The target was BN1002_00961, a UPF0738 family protein from Bacillaceae, or possibly one domain of it. Its binding site spanned strands bearing hydrophobic and aromatic side chains, an acidic patch, and a neighbouring helical surface.

Target sequence: MKKRVLVTDSEIQNSELILKTNEAIDGLSPRGQMLVDSDQLSFVYLMEEGDEYVYILLPESVWADMKKGYDESLPVFLQAKESRIGLTGFNDELGYLAENIKGNSNYGETMAAKVETIFY

Starting nanobody (VHH): EVQLVESGGGLVQPGGSLRLSCAASGFTKEYYDDSWVRQAPGKGLEWIGHINFLGTISYNPSLKSLVTISRDNSKNTLYLQMNSLRAEDTATYYCARIEQDMGPGDGKTQDYWGQGTTVTVSS

The predicted pose of the binder on its target:
């Protein structure tokens, strides 16, 4: 079973992008890589817990803040209650994937159209 | 050399069942989406469904009750189970793989297709 962590909200505060979840994040470490889930209209940031991967789901509802943080080169953190973890490589990966999605039917028309609208 | 090879096609009676396999070899990327697509004689391509890199399965709504997609990662093999087959299910069945992009230097998404396996449903 692939472990998933859903980001439910976001905030830009003190020149930082904070991605918020209600799920436990203790023991996760960033892997600095991102994937695209066109079925769930989400970006997916890859983390590790021991020898297993953990998938941080970034739904459309937080993309506007992600775009702003990208444009301002803000550091990005995943936060749950009392813990927060820096997401290394986040903006580099986001920029790369958004550019690959633009005009690319392999990601599906819905995903491509939404990325073009929000990130361009 | 990357390859996708479909097998399991053949002649089947209406109402019958058939399981198709797609063996993948030579692929090195860790994350990919796998799809089944078919083409009836003289028709365009019809998407059957896919299983994504997280294991989520999606189906063409018009075929959902007739097909089941599965993947055995240990055998690097994609499956299509088809039931209650009808004459209109006669087609060449293809598997396809789309490798996921992972960061700078990983290149753009690449799609790969098998050569297809033919299913004939005949009374």
């Amino acid at each position: 079973m692939k472990k998933r962590v859903l980001v439910t909200d976001s905030e830009i505060q003190n020149s930082e992008l904070i991605l918020k979840t209600n799920e436990a994040i203790d023991g996760l470490s960033p892997r600095g890589q991102m994937l695209v889930d066109s079925d769930q209209l989400s970006f997916v940031y890859l983390m590790e817990e021991g020898d297993e991967y953990v998938y941080i789901l970034l739904p459309e509802s937080v993309w506007a803040d992600m775009k702003k943080g990208y444009d301002e080169s803000l550091p990005v953190f995943l936060q749950a209650k009392e813990s927060r973890i820096g997401l290394t490589g986040f903006n580099d990966e986001l920029g790369y994937l958004a550019e690959n999605i633009k005009g690319n039917s392999n990601y599906g028309e819905t995903m491509a159209a939404k990325v073009e609208t929000i990130f361009y | 050399e990357v390859q996708l090879v479909e097998s399991g096609g053949g002649l089947v009676q209406p109402g019958g069942s058939l399981r198709l396999s797609c063996a993948a070899s030579g692929f090195t990327k860790e994350y990919y989406d796998d799809s089944w697509v078919r083409q009836a004689p003289g028709k365009g391509l019809e998407w059957i469904g896919h299983i994504n890199f997280l294991g989520t399965i999606s189906y063409n709504p018009s075929l959902k009750s007739l097909v089941t997609i599965s993947r055995d990662n240990s055998k690097n093999t994609l499956y299509l189970q088809m039931n209650s087959l009808r004459a209109e299910d006669t087609a060449t069945y293809y598997c396809a793989r789309i490798e996921q992009d992972m960061g700078p230097g990983d290149g753009k998404t690449q799609d790969y297709w098998g050569q297809g396996t033919t299913v004939t449903v005949s009374s």

All structures and effects on binding described here were computed, not measured. Numbering runs sequentially along each chain, and residues belong to the binder unless identified as the target's. Each mutant was compared with the parent sequence, the best design up to that point.

At the start, Y31 in CDR1 and F53 and L54 in CDR2 lay against the target's strands, while H50 and N52 hydrogen-bonded to target D39. CDR3 reached across to the helices.

N52S with G103L was expected to lower affinity for the target. N52 had bonded to target D39, and G103 in CDR3 had grazed target E93 and Y96. The mutant could not be placed reliably, but serine may have been too short to reach the aspartate. The parent sequence was kept.

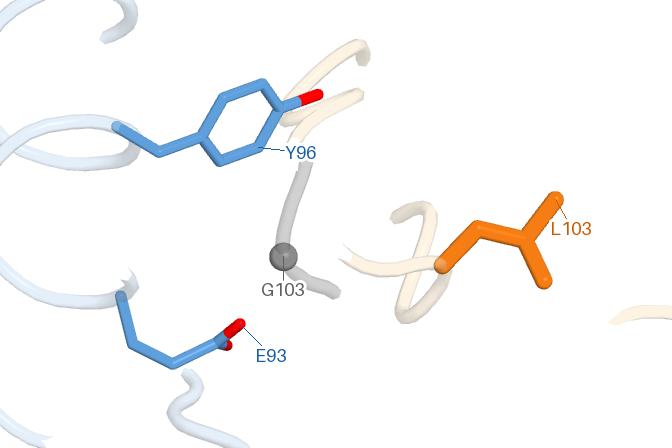
G103L overlaid on the parent's pose near target E93 and Y96, with the old residue gray, the new one orange and the target's residues blue. Here and below, any dashes link polar atoms that lie close in one sampled model; the description keeps to bonds found in a majority of the models.

The N52Q, P104L mutant was predicted to bind less well, and its position on the target was uncertain. Glutamine keeps the amide of N52 but extends it by one carbon, perhaps misaligning it with target D39. Leucine removed a proline ring that had constrained CDR3 and rested against target Y96. Neither substitution was retained.

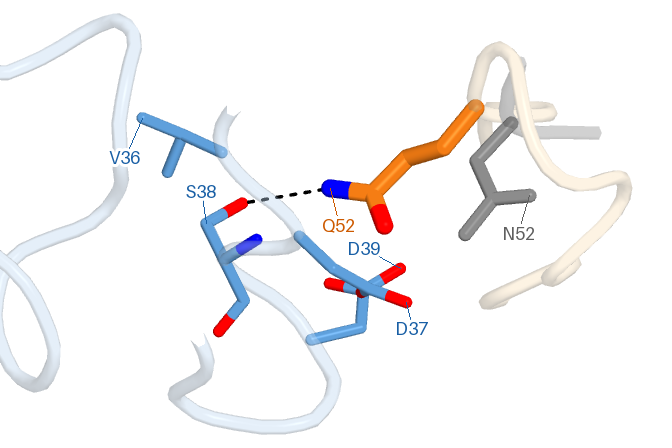
N52Q beside target V36, D37, S38 and D39.

For Y31H with G107L, the computed call was weakened binding, so the parent sequence stayed. Y31 had nestled against target L35, L46 and Y55, a hydrophobic patch probably less suited to the smaller, more polar histidine. Leucine may also have disturbed the backbone hydrogen bond from G107 in CDR3 to target Y96. No dependable pose emerged to check either idea.

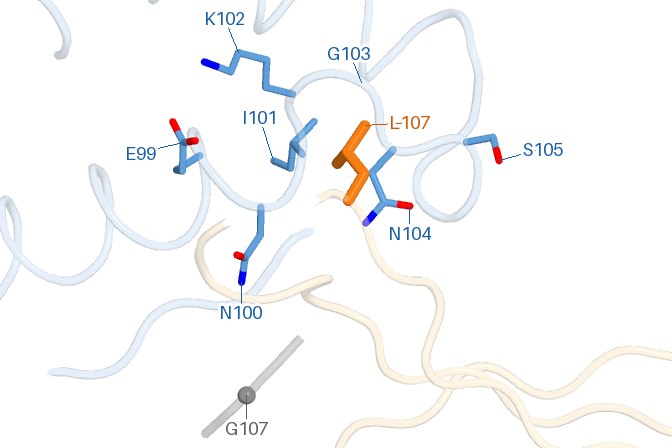
G107L overlaid on the parent's pose, with target residues E99 through S105.

Under Y31F and Q110M, predicted binding was far better, and this mutant became the parent sequence. F31 gave up tyrosine's hydrogen bond to target Y55 but still packed against target L35, L46 and Y55, and added target Y53. Nearby, E30 gained a hydrogen bond to target Y53, and F53 reached target Y55. Position 110 in CDR3 made no lasting contact before or after. The patch plausibly preferred a ring with no hydroxyl to bury, although the substitutions were not tested separately.

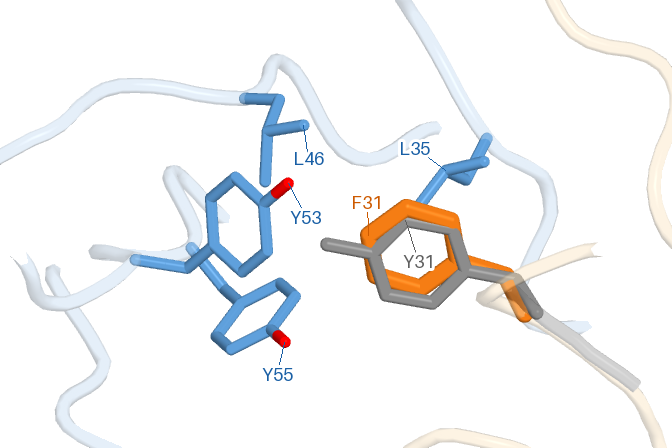
Y31F among target L35, L46, Y53 and Y55.

D101T with G103Y made modelled binding weaker, and both were dropped. In this parent, D101 in CDR3 had hydrogen-bonded to target Y96. Neither new residue held a steady contact, and Q100 lost its hydrogen bond to the backbone of target V36, suggesting that the loop had loosened.

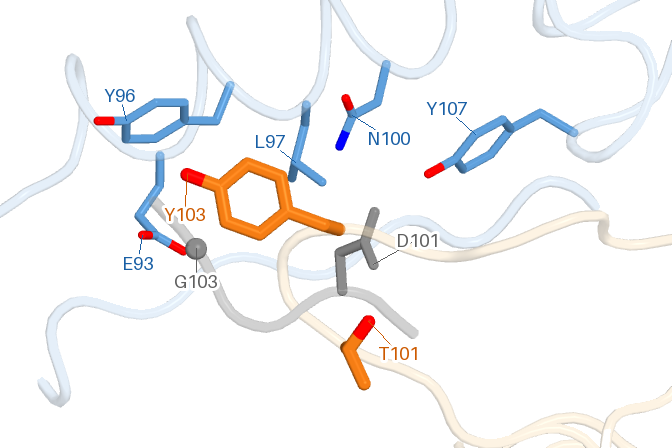
D101T and G103Y with target E93, Y96, L97, N100 and Y107.

G103Y with D106G left the nanobody a stronger predicted binder, and both were carried forward. Y103 now leaned on target E93, while G106 only brushed target Y96, L97 and N100. Further along CDR3, K108 gained hydrogen bonds to target N100 and N106. Since G103Y had just fared worse with a different partner, glycine's flexibility at 106 may have helped the loop settle against the helices.

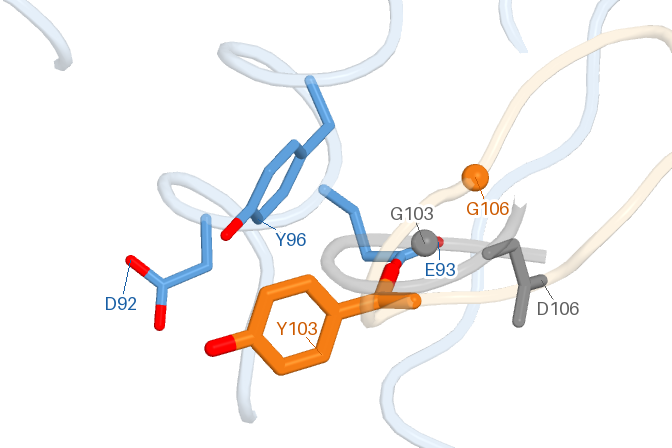
D106G and G103Y near target D92, E93 and Y96, with the earlier binder overlaid on the new pose.

N52R with F53Y was expected to lower affinity sharply, and the pair was set aside. N52 had been bonding to both target D37 and D39, while F53 lay against target L35, V36, D37, V44 and Y55. The mutant had no convincing pose. Arginine may have been too long despite its complementary charge, and tyrosine's hydroxyl may have fitted poorly into the largely nonpolar surroundings.

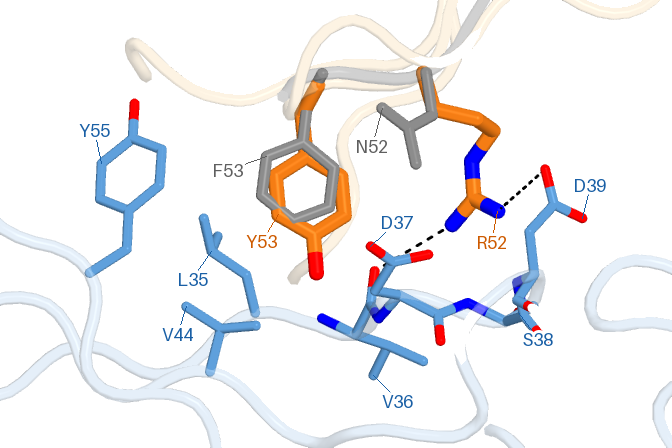
F53Y and N52R with target L35 through D39, V44 and Y55.

The G107R, K108M mutant was predicted to bind worse and was not kept. R107 leaned on target Y96 and M108 still touched target Y107, but the hydrogen bonds from position 108 to target N100, N106 and Y107 disappeared. The binder shifted, and I98 left target N106. A new salt bridge between E30 and target R31 apparently did not compensate.

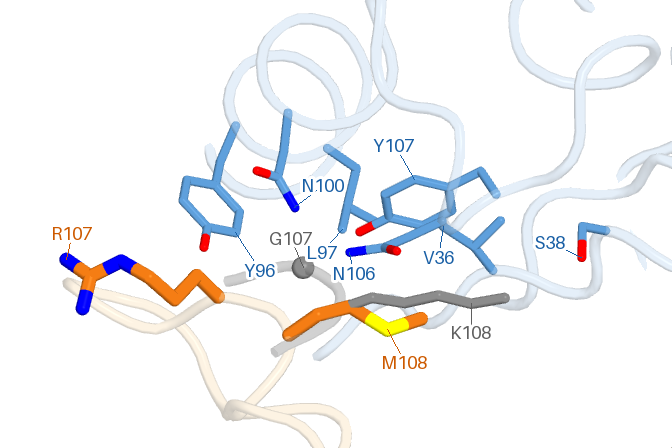
K108M and G107R with target residues including Y96, N100, N106 and Y107.

For E30W with K108Q, the computed call was greatly weakened binding, leaving the parent sequence in place. W30 lost the glutamate's hydrogen bond and packing with target Y53, Q108 kept none of lysine's contacts with the helices, and I98 parted from target N106. Loosening CDR1 and CDR3 together could explain the size of the loss.

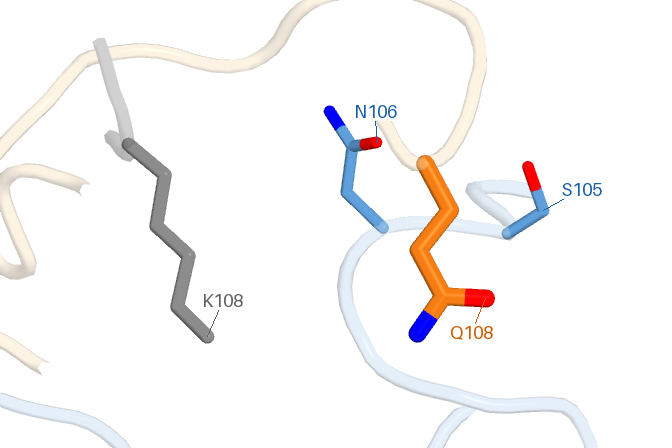
K108Q near target S105 and N106, with the earlier binder overlaid on the new pose.

Under L54K and I98Y, predicted binding was far worse, and neither was adopted. L54 had rested on target Y55 while its backbone bonded to target R4, so lysine would have brought one positive charge close to another. Tyrosine may also have been too bulky where I98 in CDR3 met target N106. Without a reliable pose, both explanations remained tentative.

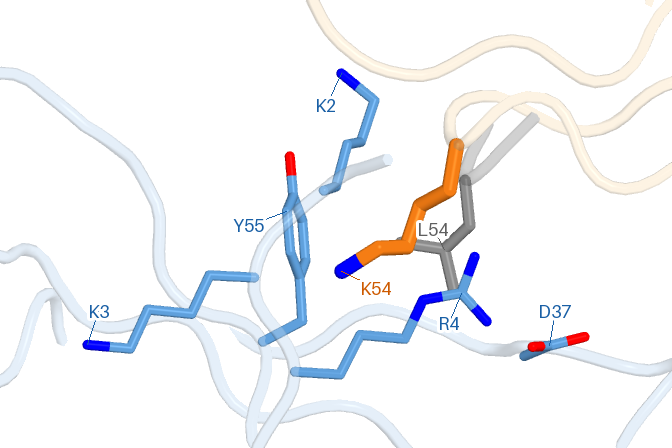
L54K overlaid on the parent's pose near target K2, K3, R4, D37 and Y55.

Y103G with D111V made modelled binding stronger, giving a new parent sequence. Restoring glycine gave up the packing on target E93, and position 111 in CDR3 only skimmed target N106 before and after. The gains lay elsewhere: P104 settled on target Y96, and the backbones of G106 and K108 bonded to target N100 and N104, respectively. K108 and T109 each lost a hydrogen bond to target N106. The benefit seemed to come from reseating the loop, and could not be assigned to either substitution alone.

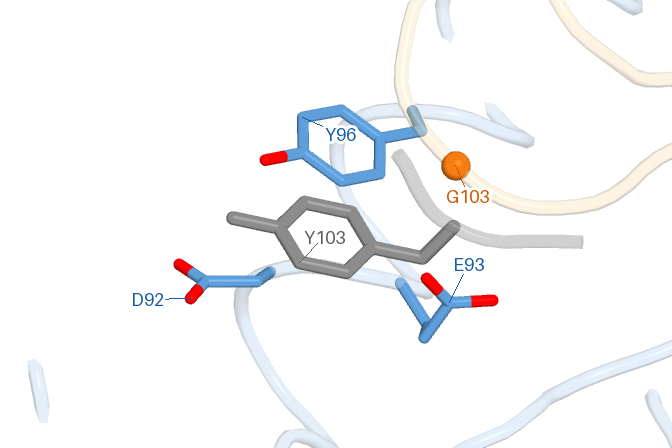
Y103G beside target D92, E93 and Y96.

I98N with M102Y left the nanobody a weaker predicted binder, and both were discarded. N98 exchanged packing on target N106 for a hydrogen bond to its backbone. In CDR3, M102 had spanned target Q33 and L35, whereas the stiffer tyrosine reached only the glutamine. K108 also lost its bond to target N104. The new polar contact apparently did not repay these losses.

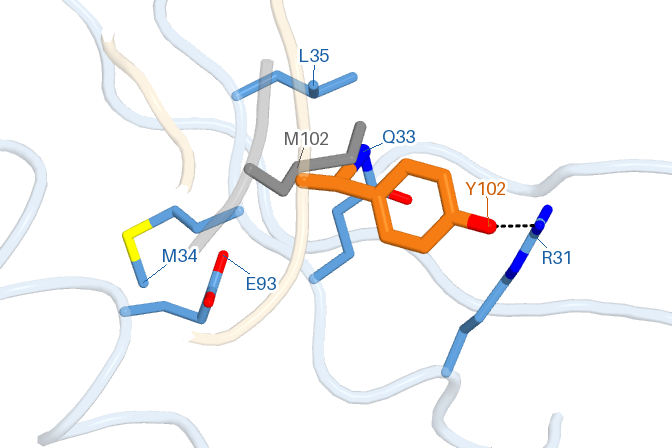
M102Y with target R31, Q33, M34, L35 and E93.

N52D with G103A was expected to reduce affinity greatly, so the parent sequence stood. Aspartate resembles asparagine in shape, but it lacks the amide donor and would probably repel target D37 and D39. Alanine may also have restricted CDR3 near target E93 and Y96. No trustworthy pose was obtained.

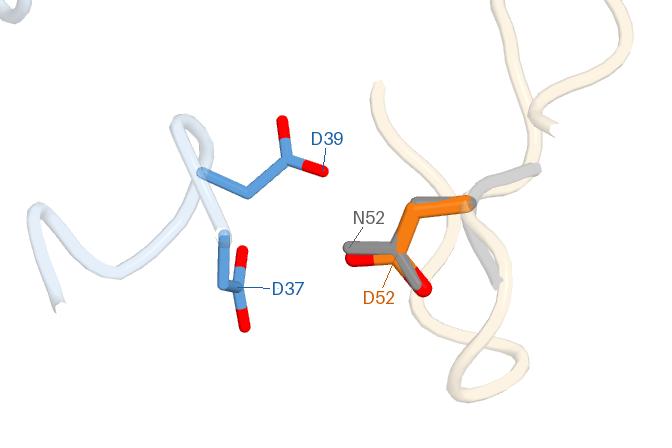
N52D overlaid on the parent's pose beside target D37 and D39.

The E30D, G106Y mutant was predicted to bind far worse and went no further. D30 preserved the contacts with target Y53, but Y106 lacked glycine's backbone bond to target N100. Although D101 picked up a bond to that residue, I98 and K108 stopped packing against target N106, and K108 let go of target N104. This pattern suggested that bulk at 106 had displaced the loop.

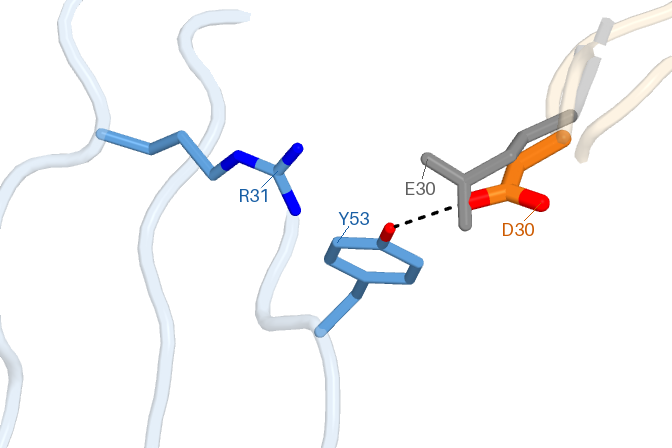
E30D near target R31 and Y53.

For E30D with M102P, the computed call was weaker binding, and the parent sequence remained. D30 still engaged target Y53, and P102 still lay against target Q33 and L35, so the local contacts did not explain the result. Proline may have strained CDR3, since I98 lost target N106 and K108 lost target N104.

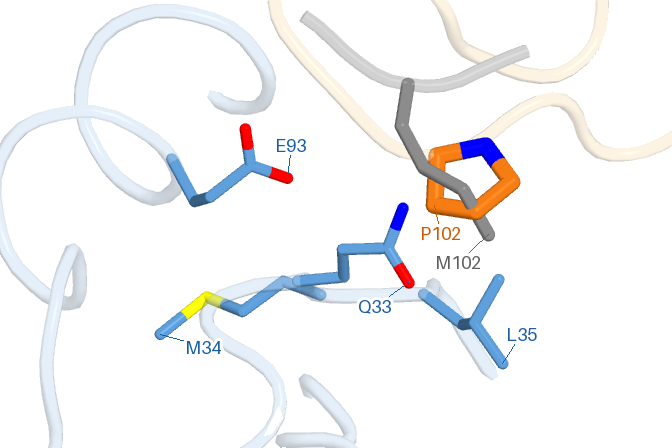
M102P with target Q33, M34, L35 and E93.

Under E30D and L54F, predicted binding was much worse, and neither was kept. F54 spread across target K2, R4, D37, V44, Y55 and L57, but lost the backbone bond to target R4. D30 kept only its hydrogen bond with target Y53. F53 also left target V44, and CDR3 lost contacts with target N104 and N106. The larger ring may have won its contacts at the expense of the overall fit.

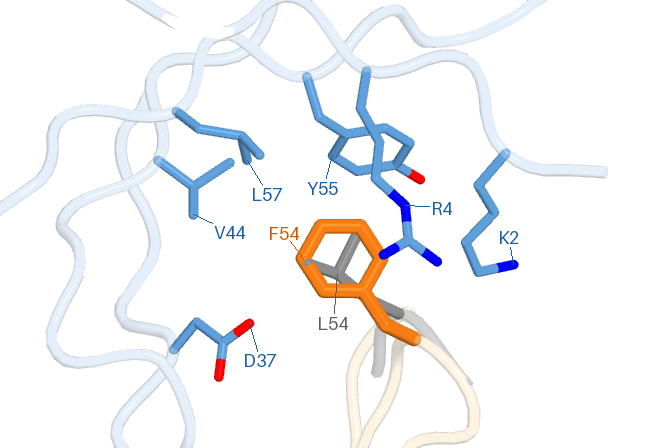
L54F among target K2, R4, D37, V44, Y55 and L57.

F53L with L54R made modelled binding far weaker, and the pair was dropped. The mutant could not be positioned with confidence. Leucine probably covered less of the target's strands than F53 had, and arginine, like lysine before it, would have placed positive charge near target R4.

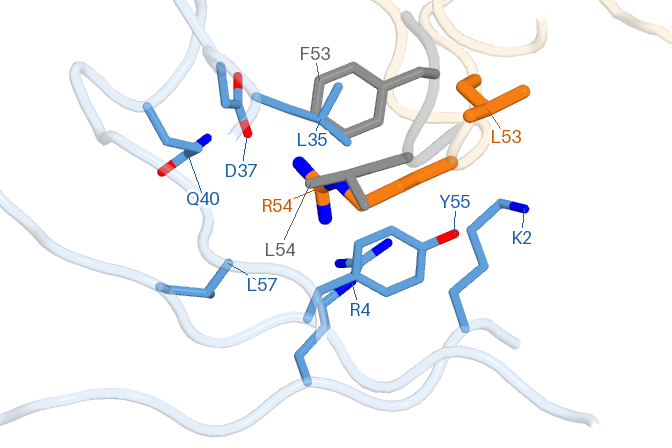
F53L and L54R overlaid on the parent's pose near target K2, R4, L35, D37, Q40, Y55 and L57.

The best design overall carried Y31F, D106G, Q110M and D111V. It was predicted to bind far better than the start, with a confidently modelled interface.

Final sequence: EVQLVESGGGLVQPGGSLRLSCAASGFTKEFYDDSWVRQAPGKGLEWIGHINFLGTISYNPSLKSLVTISRDNSKNTLYLQMNSLRAEDTATYYCARIEQDMGPGGGKTMVYWGQGTTVTVSS

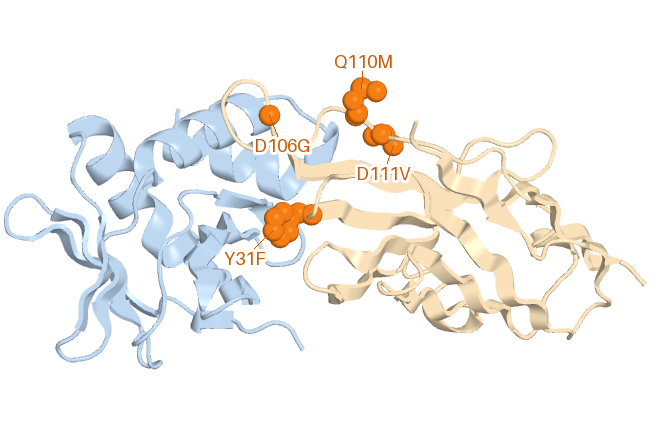
The final complex, with the target pale blue, the binder pale orange and the side chains that differ from the start as orange spheres.

For this target, the predictions favored a hydrophobic core on the strands: phenylalanines at 31 and 53 against target L35 and Y55, leucine at 54, and flexible methionine at 102. Beside it, they favored glutamate at 30 facing target Y53, and neutral asparagine at 52 bridging target D37 and D39, with H50 and S58 also bonding to the latter. On the helical side, the preferred CDR3 combined packing by I98 and P104 with glycines at 103, 106 and 107 and backbone hydrogen bonds from G106 and K108. M110 and V111 had no clear contact role. Allowing that all substitutions came in pairs, the predictions argued against replacing N52 or K108, putting positive charge or an aromatic ring at 54, and adding bulk at 106 or 107.